User: The target is a DUF3876 domain-containing protein from Parabacteroides.

Target sequence: MNELRDILKMVQVVQCECFGTEVTIAIFTNQKYFSVHVQRADRDYEVVYSDKFYSTETLAINTKKFAGLYAFVVDEAFRIGYTLIGNKFTKVENRCEAG

Starting minibinder: GPPPKSEEEVEEVRRELNEMALNGEYDEVIEELKELLGDEEKVERIVEKYVEEGMNEEEVVFMSIDDVMIMLIQRVRRANQ

Co-folded model of the target and the binder:
Amino acid sequence: MNELRDILKMVQVVQCECFGTEVTIAIFTNQKYFSVHVQRADRDYEVVYSDKFYSTETLAINTKKFAGLYAFVVDEAFRIGYTLIGNKFTKVENRCEAG
Amino acid sequence: GPPPKSEEEVEEVRRELNEMALNGEYDEVIEELKELLGDEEKVERIVEKYVEEGMNEEEVVFMSIDDVMIMLIQRVRRANQ
């Protein structure tokens, strides 16, 4: 079982929640780890959160890193008008227009 | 060198910079990042951010490379959209 691959899949799920172009997550790999970088468009796309996930670190450490990433992304999603409905991020101010 | 014009070129530059960093050419990488981004002060702030987080010199360089690469990717996307 490749524990880092499982963490990467969870990160990719969060990446797919992409909140328009306002907050984006990039994933890079190199010889030692994969890294995640969160950008804000209103910060000229500077990276406002980042972390790295090593295959040589324990699952507990990498899971804690993922929890930190997720918490940050949740805070950013709430800041720009999203909320959680059944574990899915939904932008509230646009919900009723198609009605 | 000249800024990359496609996401493929950004990845090529990234691989070259990673190889330089693996060879211990940290200062050379940082100077190239400054040239690529066109903003020495911003690259210095990126490096300082990772130093303040307690990363060792090698980690600082690798993370700084990727910070700049994603900014270049966004420039390419805007230029091609």

Reply: All structures and outcomes here are predictions, with no measured affinities behind them.

User: Binder K42 forms salt bridges with target D44 and E46 and rests against the latter. What does K42Y do?

Reply: It is expected to hurt, and no reliable bound arrangement emerges. Tyrosine removes a positive charge that probably suits this acidic loop. The starting design remains the running best.

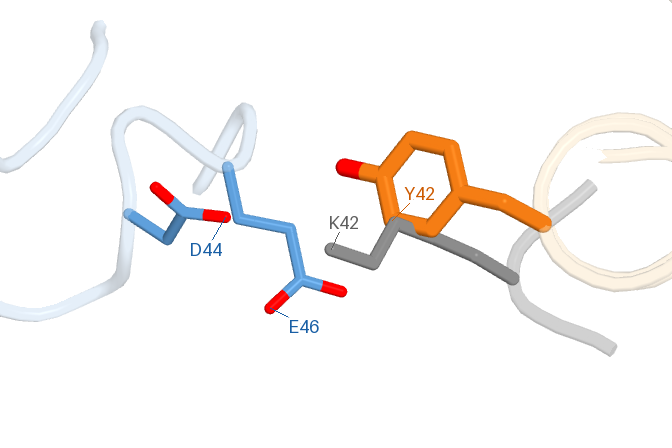
K42Y beside target D44 and E46, with the old side chain gray, the new one orange and target residues blue. The close-ups each come from a single predicted structure, whose polar contacts are dashed; a bond that most other predictions lack is treated as absent in the text.

User: Binder D66 lies against target F28 and H37 and hydrogen-bonds to S35. How about D66H?

Reply: The calculation disfavors it, so D66 stays. The binder's placement becomes uncertain, perhaps because a histidine ring is too bulky for the space against the target's strands.

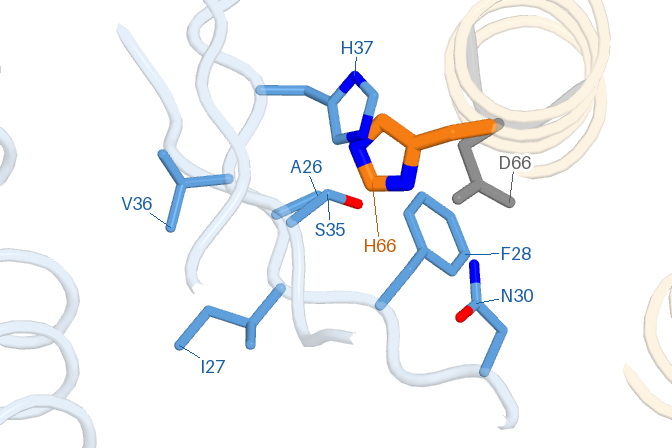
D66H laid onto the earlier design's pose, near target F28, S35 and H37.

User: Binder D27, in helix 2, has no lasting contact with the target. What happens with D27E?

Reply: The predicted effect is neutral, and the replacement is not kept. Glutamate finds no steady partner either, consistent with a conservative change outside the interface.

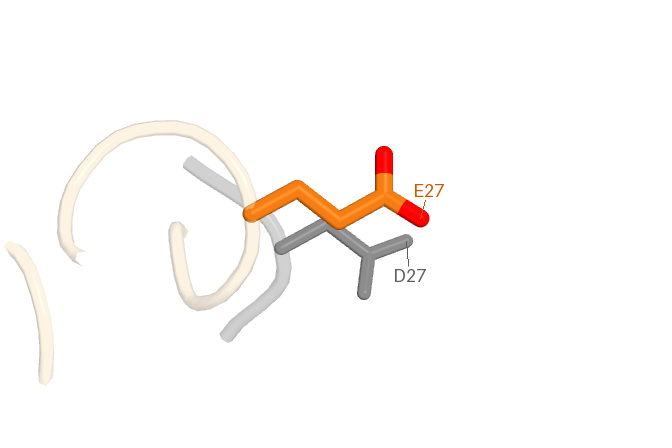
D27E, with no target residue near enough to be drawn.

User: What if binder K42, which pairs with target D44 and E46, gets the replacement K42R?

Reply: The designs are about level by the score, so lysine stays. Arginine bridges only to target D44, suggesting that a positive charge here matters more than reaching E46.

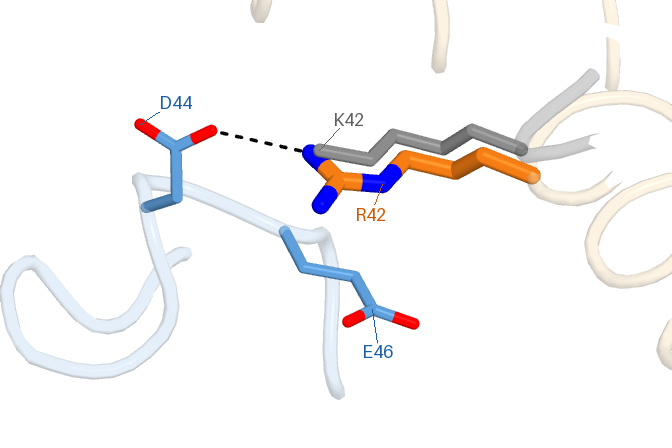
K42R next to target D44 and E46.

User: Binder F62, in helix 4, only grazes target N30 and Y33. How does F62L fare?

Reply: The modelled interface improves, making this the running best. Leucine settles against target Y33, where its smaller, branched side chain may fit more easily than a rigid ring.

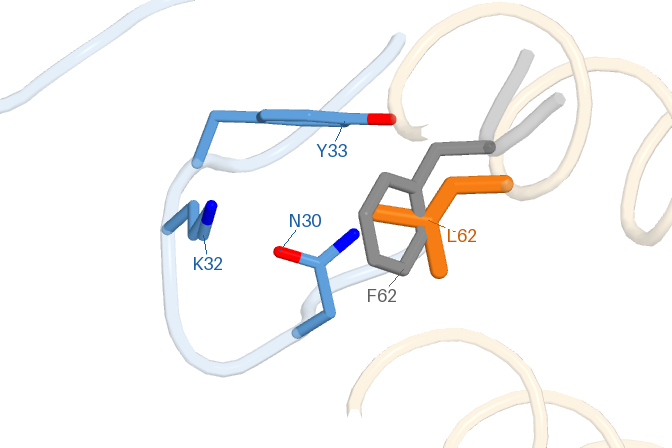
F62L with target N30, K32 and Y33.

User: Binder M63 nestles among target Y33, S35, H37 and K52. What about M63D?

Reply: The predicted effect is strongly negative, and M63 stays. No convincing complex forms in the model. Although target K52 offers an opposite charge, aspartate is probably too short to fill this site and costly to strip of water.

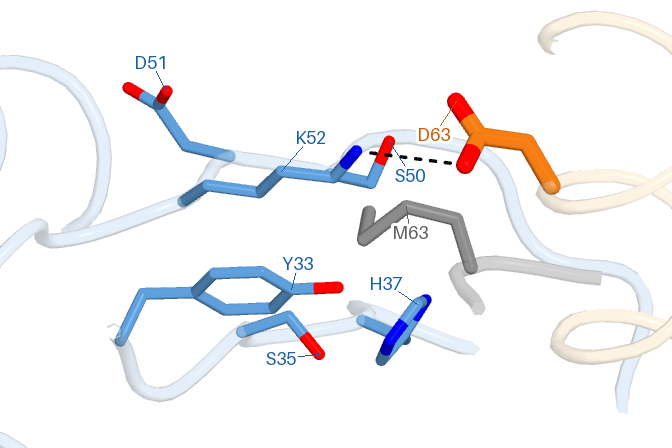
M63D among target Y33, S35, H37 and K52.

User: From helix 1, binder R14 leans on target F28 and hydrogen-bonds to the T29 backbone. What follows from R14Y?

Reply: This design is far inferior by the score and is dropped. Its docking is unresolved. Tyrosine could in principle meet an aromatic ring, but likely cannot reproduce arginine's reach to the backbone.

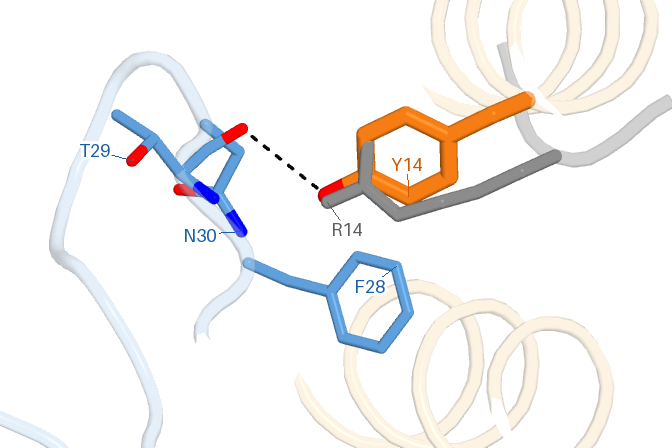
R14Y near target F28, T29 and N30.

User: Returning to binder M63 and its contacts with target Y33, S35, H37 and K52, what does M63H give?

Reply: It is heavily disfavored by the calculation, so methionine stays. The binder again lacks a dependable position. Together with the aspartate result, this suggests a need for a flexible, nonpolar side chain.

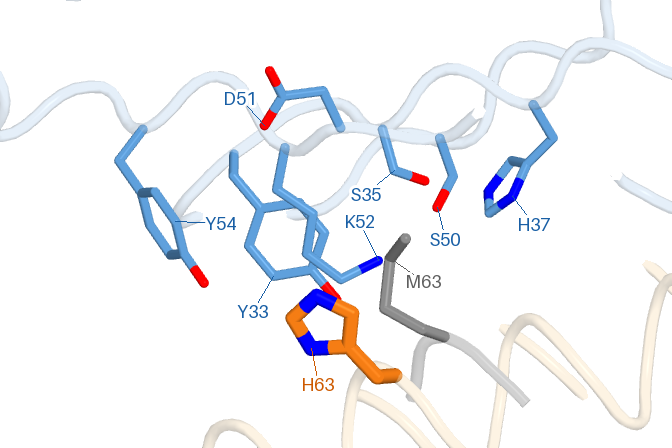
M63H surrounded by target Y33, S35, H37 and K52.

User: Binder D27 has no steady partner, while binder Q74 hydrogen-bonds to target Q39 and touches both it and Y45. What about D27E with Q74T?

Reply: The modelled interface improves greatly, and both replacements join F62L in the running best. T74 keeps the bond to target Q39 and the contact with Y45, while binder M69 now meets target F28. Binder E27 still has no partner. Since D27E was neutral earlier, the compact threonine is the likelier cause, perhaps letting helix 4 sit closer, though Q74T is not tested alone.

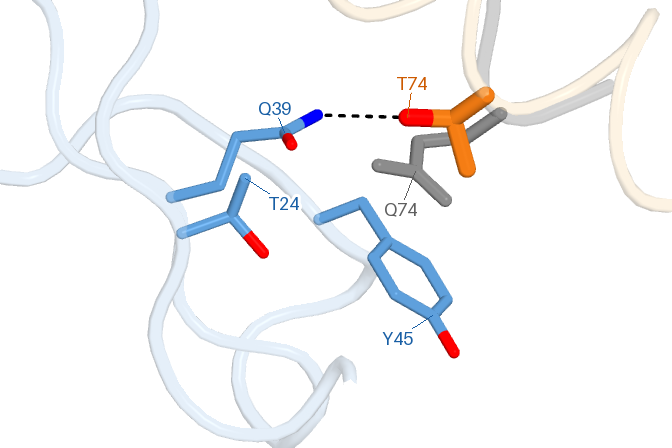
Q74T with target T24, Q39 and Y45.

User: Binder E59 forms a salt bridge with target K52 and a hydrogen bond with Y54, and binder D66 touches target F28 and H37. How do E59I and D66S do together?

Reply: They are expected to hurt badly, and neither is kept. The model cannot place the binder with confidence. Losing E59's polar interactions or D66's fit could be responsible, but the pair does not separate these possibilities.

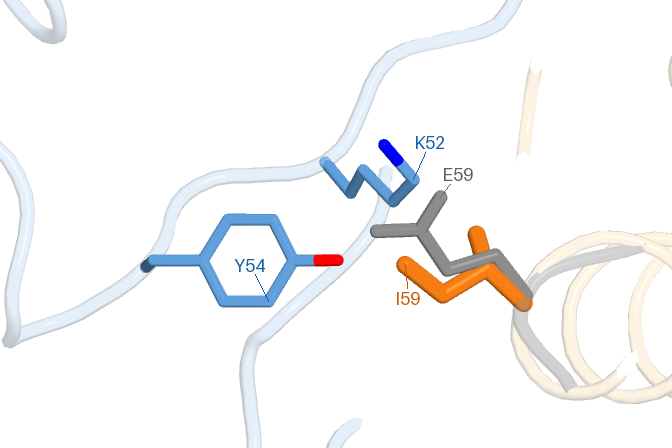
E59I laid onto the earlier design's pose, beside target K52 and Y54.

User: Binder K42 pairs with target D44 and E46, while binder D67 hydrogen-bonds to target H37 and touches V47. What comes of K42E plus D67E?

Reply: The modelled interface deteriorates sharply, leaving the running best unchanged. E42 loses steady contact, plausibly repelled by the acidic loop, and E67 keeps target V47 but loses the H37 bond. Binder R45, K49 and R78 also lose interactions, despite gains at binder D66 and I70. Either replacement may contribute.

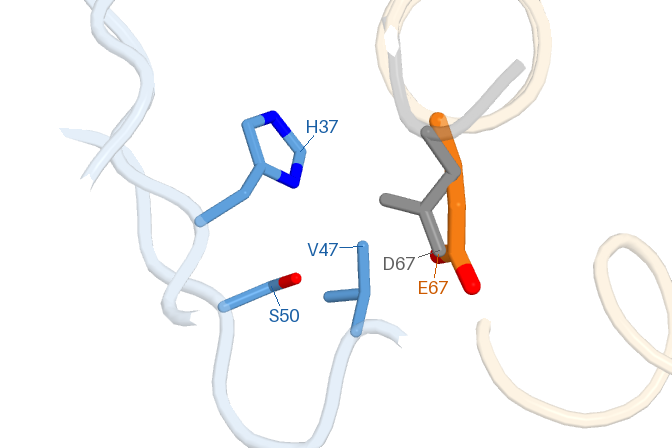
D67E near target H37, V47 and S50.

User: Binder K49 hydrogen-bonds to the backbone of target V47, and binder D67 engages target H37 and V47. And K49L with D67E?

Reply: The calculation strongly disfavors the pair, which is set aside. There is no trustworthy pose to inspect. Leucine's side chain cannot donate lysine's hydrogen bond, but D67E could also explain the result.

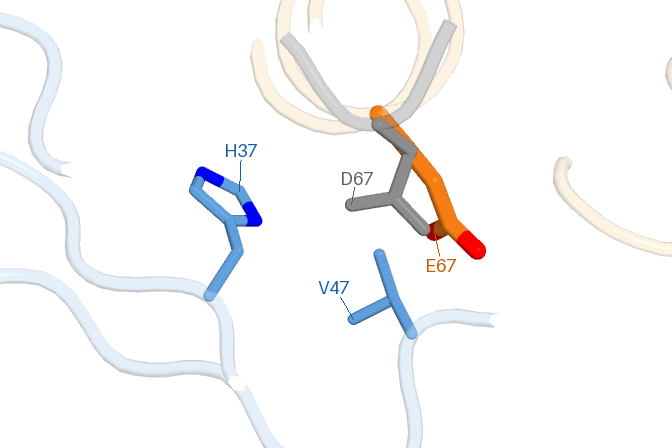
D67E alongside target H37 and V47.

User: Binder E59 interacts with target K52 and Y54, and binder T74 with target Q39 and Y45. What do E59Y and T74H do?

Reply: Their predicted effect is very negative, so neither carries forward. Y59 spreads over target K32, Y33, K52 and Y54 without the former salt bridge or hydrogen bond. H74 touches target Y45 but loses the Q39 bond. Broader packing apparently fails to replace those polar interactions, though each replacement's share is unknown.

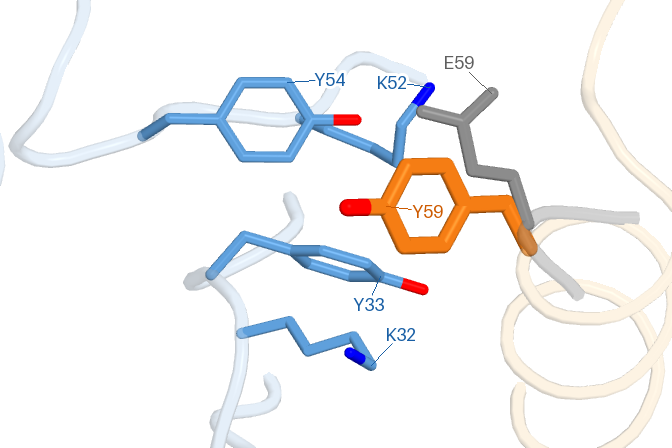
E59Y with target K32, Y33, K52 and Y54.

User: Binder L22, in helix 1, rests against target K32. How does L22D turn out?

Reply: It is much inferior by the score, and leucine stays. Aspartate makes no steady contact, despite the nearby lysine. The links from binder R14 to target T29, binder E58 to target K32 and binder D66 to target H37 also disappear. Nonpolar contact with the lysine's carbon chain may help seat this edge.

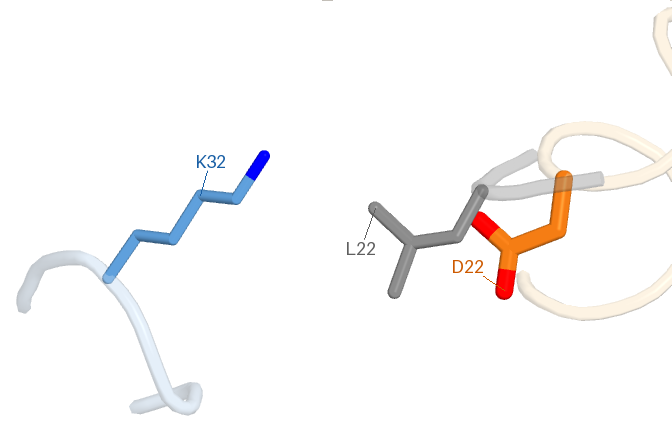
L22D beside target K32.

User: Binder D67 bonds to target H37 and touches V47. What does D67Q do by itself?

Reply: It is expected to hurt considerably, so D67 remains. Glutamine retains target V47 but loses the H37 bond, and binder K42 leaves the acidic loop, although some contacts appear elsewhere. Glutamate lost the same bond, so aspartate's shorter length probably matters.

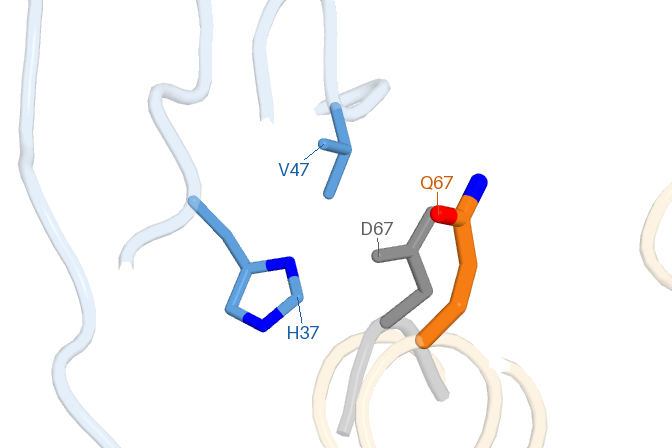
D67Q next to target H37 and V47.

User: Binder I70 sits against target A26, F28 and Q39. What about I70L?

Reply: This design is favored by the calculation and becomes the running best. Leucine touches the same residues, while binder L22 gains target Q31 and binder K42 loses target E46. The contacts do not clearly explain the gain, though leucine's different branching may fit better.

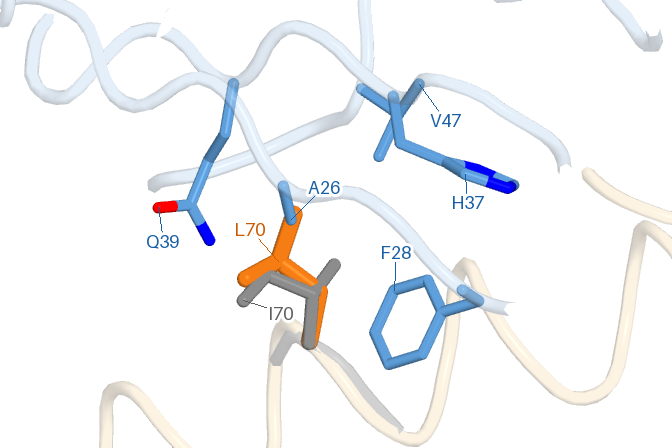
I70L among target A26, F28, H37, Q39 and V47.

User: Binder R14 contacts target F28 and the T29 backbone. What is the effect of R14K?

Reply: The predicted effect is severely negative, and arginine stays. The bound arrangement becomes uncertain even though the charge is preserved. With tyrosine also disfavored, the site seems to need arginine's combination of reach, a flat tip and hydrogen-bond donors.

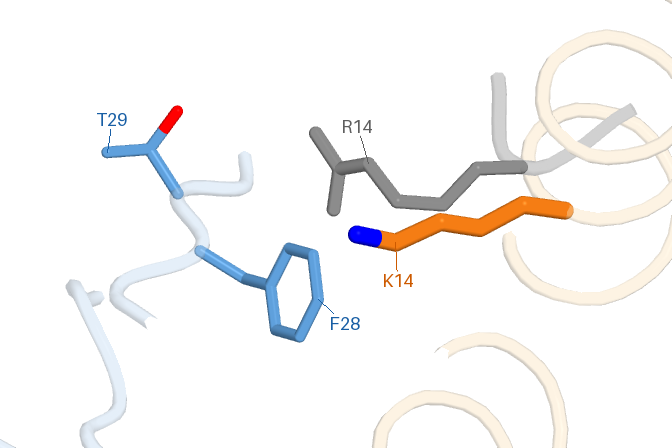
R14K near target F28 and T29.

User: Binder D66 lies against target F28 and H37. How does D66E compare?

Reply: The modelled interface deteriorates markedly, so D66 is retained. Glutamate keeps both partners and binder K42 regains target E46, but binder M69 and I73 lose target F28, and binder R78 loses its bond to target Y45. As with histidine, a larger side chain may displace helix 4.

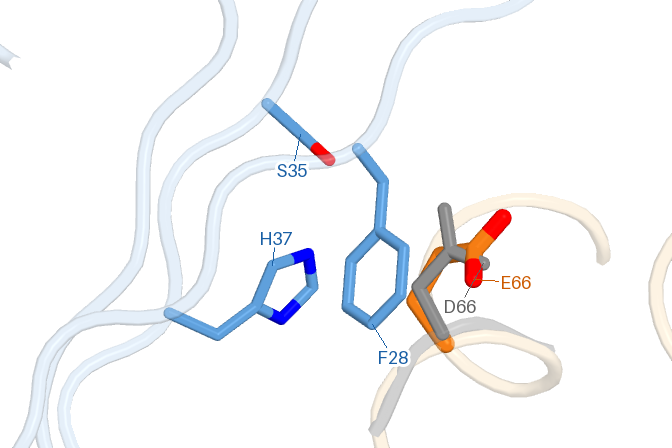
D66E with target F28, S35 and H37.

User: Binder K42 bridges to target D44, and binder L62 touches target Y33. What happens with K42L and L62H?

Reply: The pair is far inferior by the score and is not adopted. L42 touches target E46 without a salt bridge, and H62 only brushes target Y33. Binder L22 loses target Q31 and K32, and binder M63 loses target Y33. Lost charge and poorer nonpolar packing are both plausible causes.

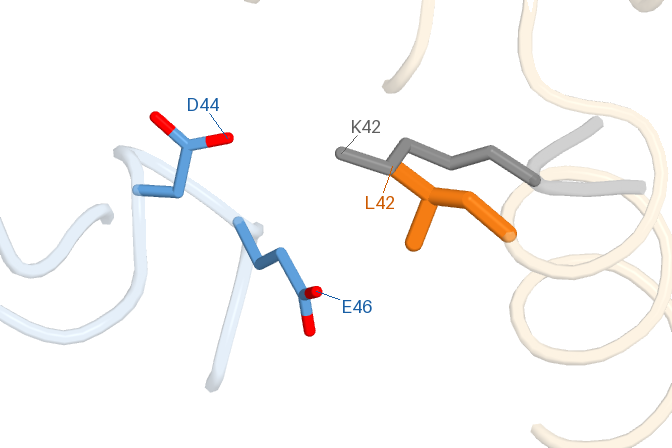
K42L beside target D44 and E46.

User: Which design is best overall, and what does this target want from a binder?

Reply: The best carries D27E, F62L, I70L and Q74T. It is far superior to the start by the score, and its interface is confidently predicted.

Final sequence: GPPPKSEEEVEEVRRELNEMALNGEYEEVIEELKELLGDEEKVERIVEKYVEEGMNEEEVVLMSIDDVMLMLITRVRRANQ

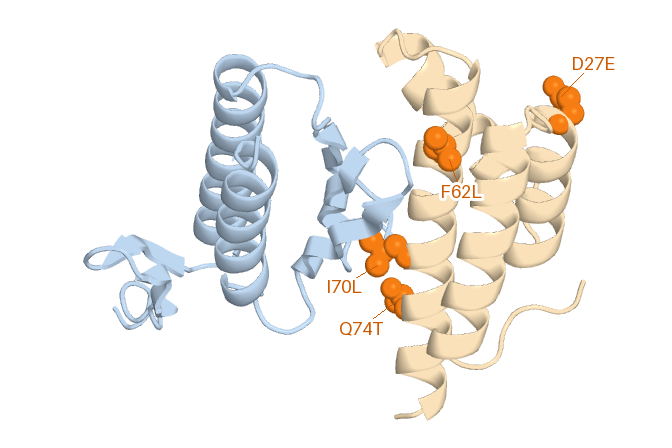
The whole final complex, with the target pale blue, the binder pale orange and side chains that differ from the start as orange spheres.

The predictions favor a helix that lays nonpolar side chains across the target's strands. Binder L62 meets target Y33, flexible binder M63 fits among target Y33, S35, H37 and K52, and binder M69, L70 and I73 gather around target F28. At the edge, binder L22 covers target Q31 and K32.

Around this core, they favor polar groups of particular lengths: arginine at binder position 14 for target F28 and the T29 backbone, aspartates at 66 and 67 beside target H37, and lysine or arginine at 42 for target D44. With support only from paired replacements, they also favor binder T74 for target Q39 and Y45, binder E59 for target K52 and Y54, and binder K49 for the target's V47 backbone.

On the binder, the predictions argue against aspartate or histidine at 63, aspartate at 22, larger side chains at 66 or 67, and removing the positive charge at 42. Preserving charge alone is no safeguard, as R14K and D66E are both expected to hurt greatly.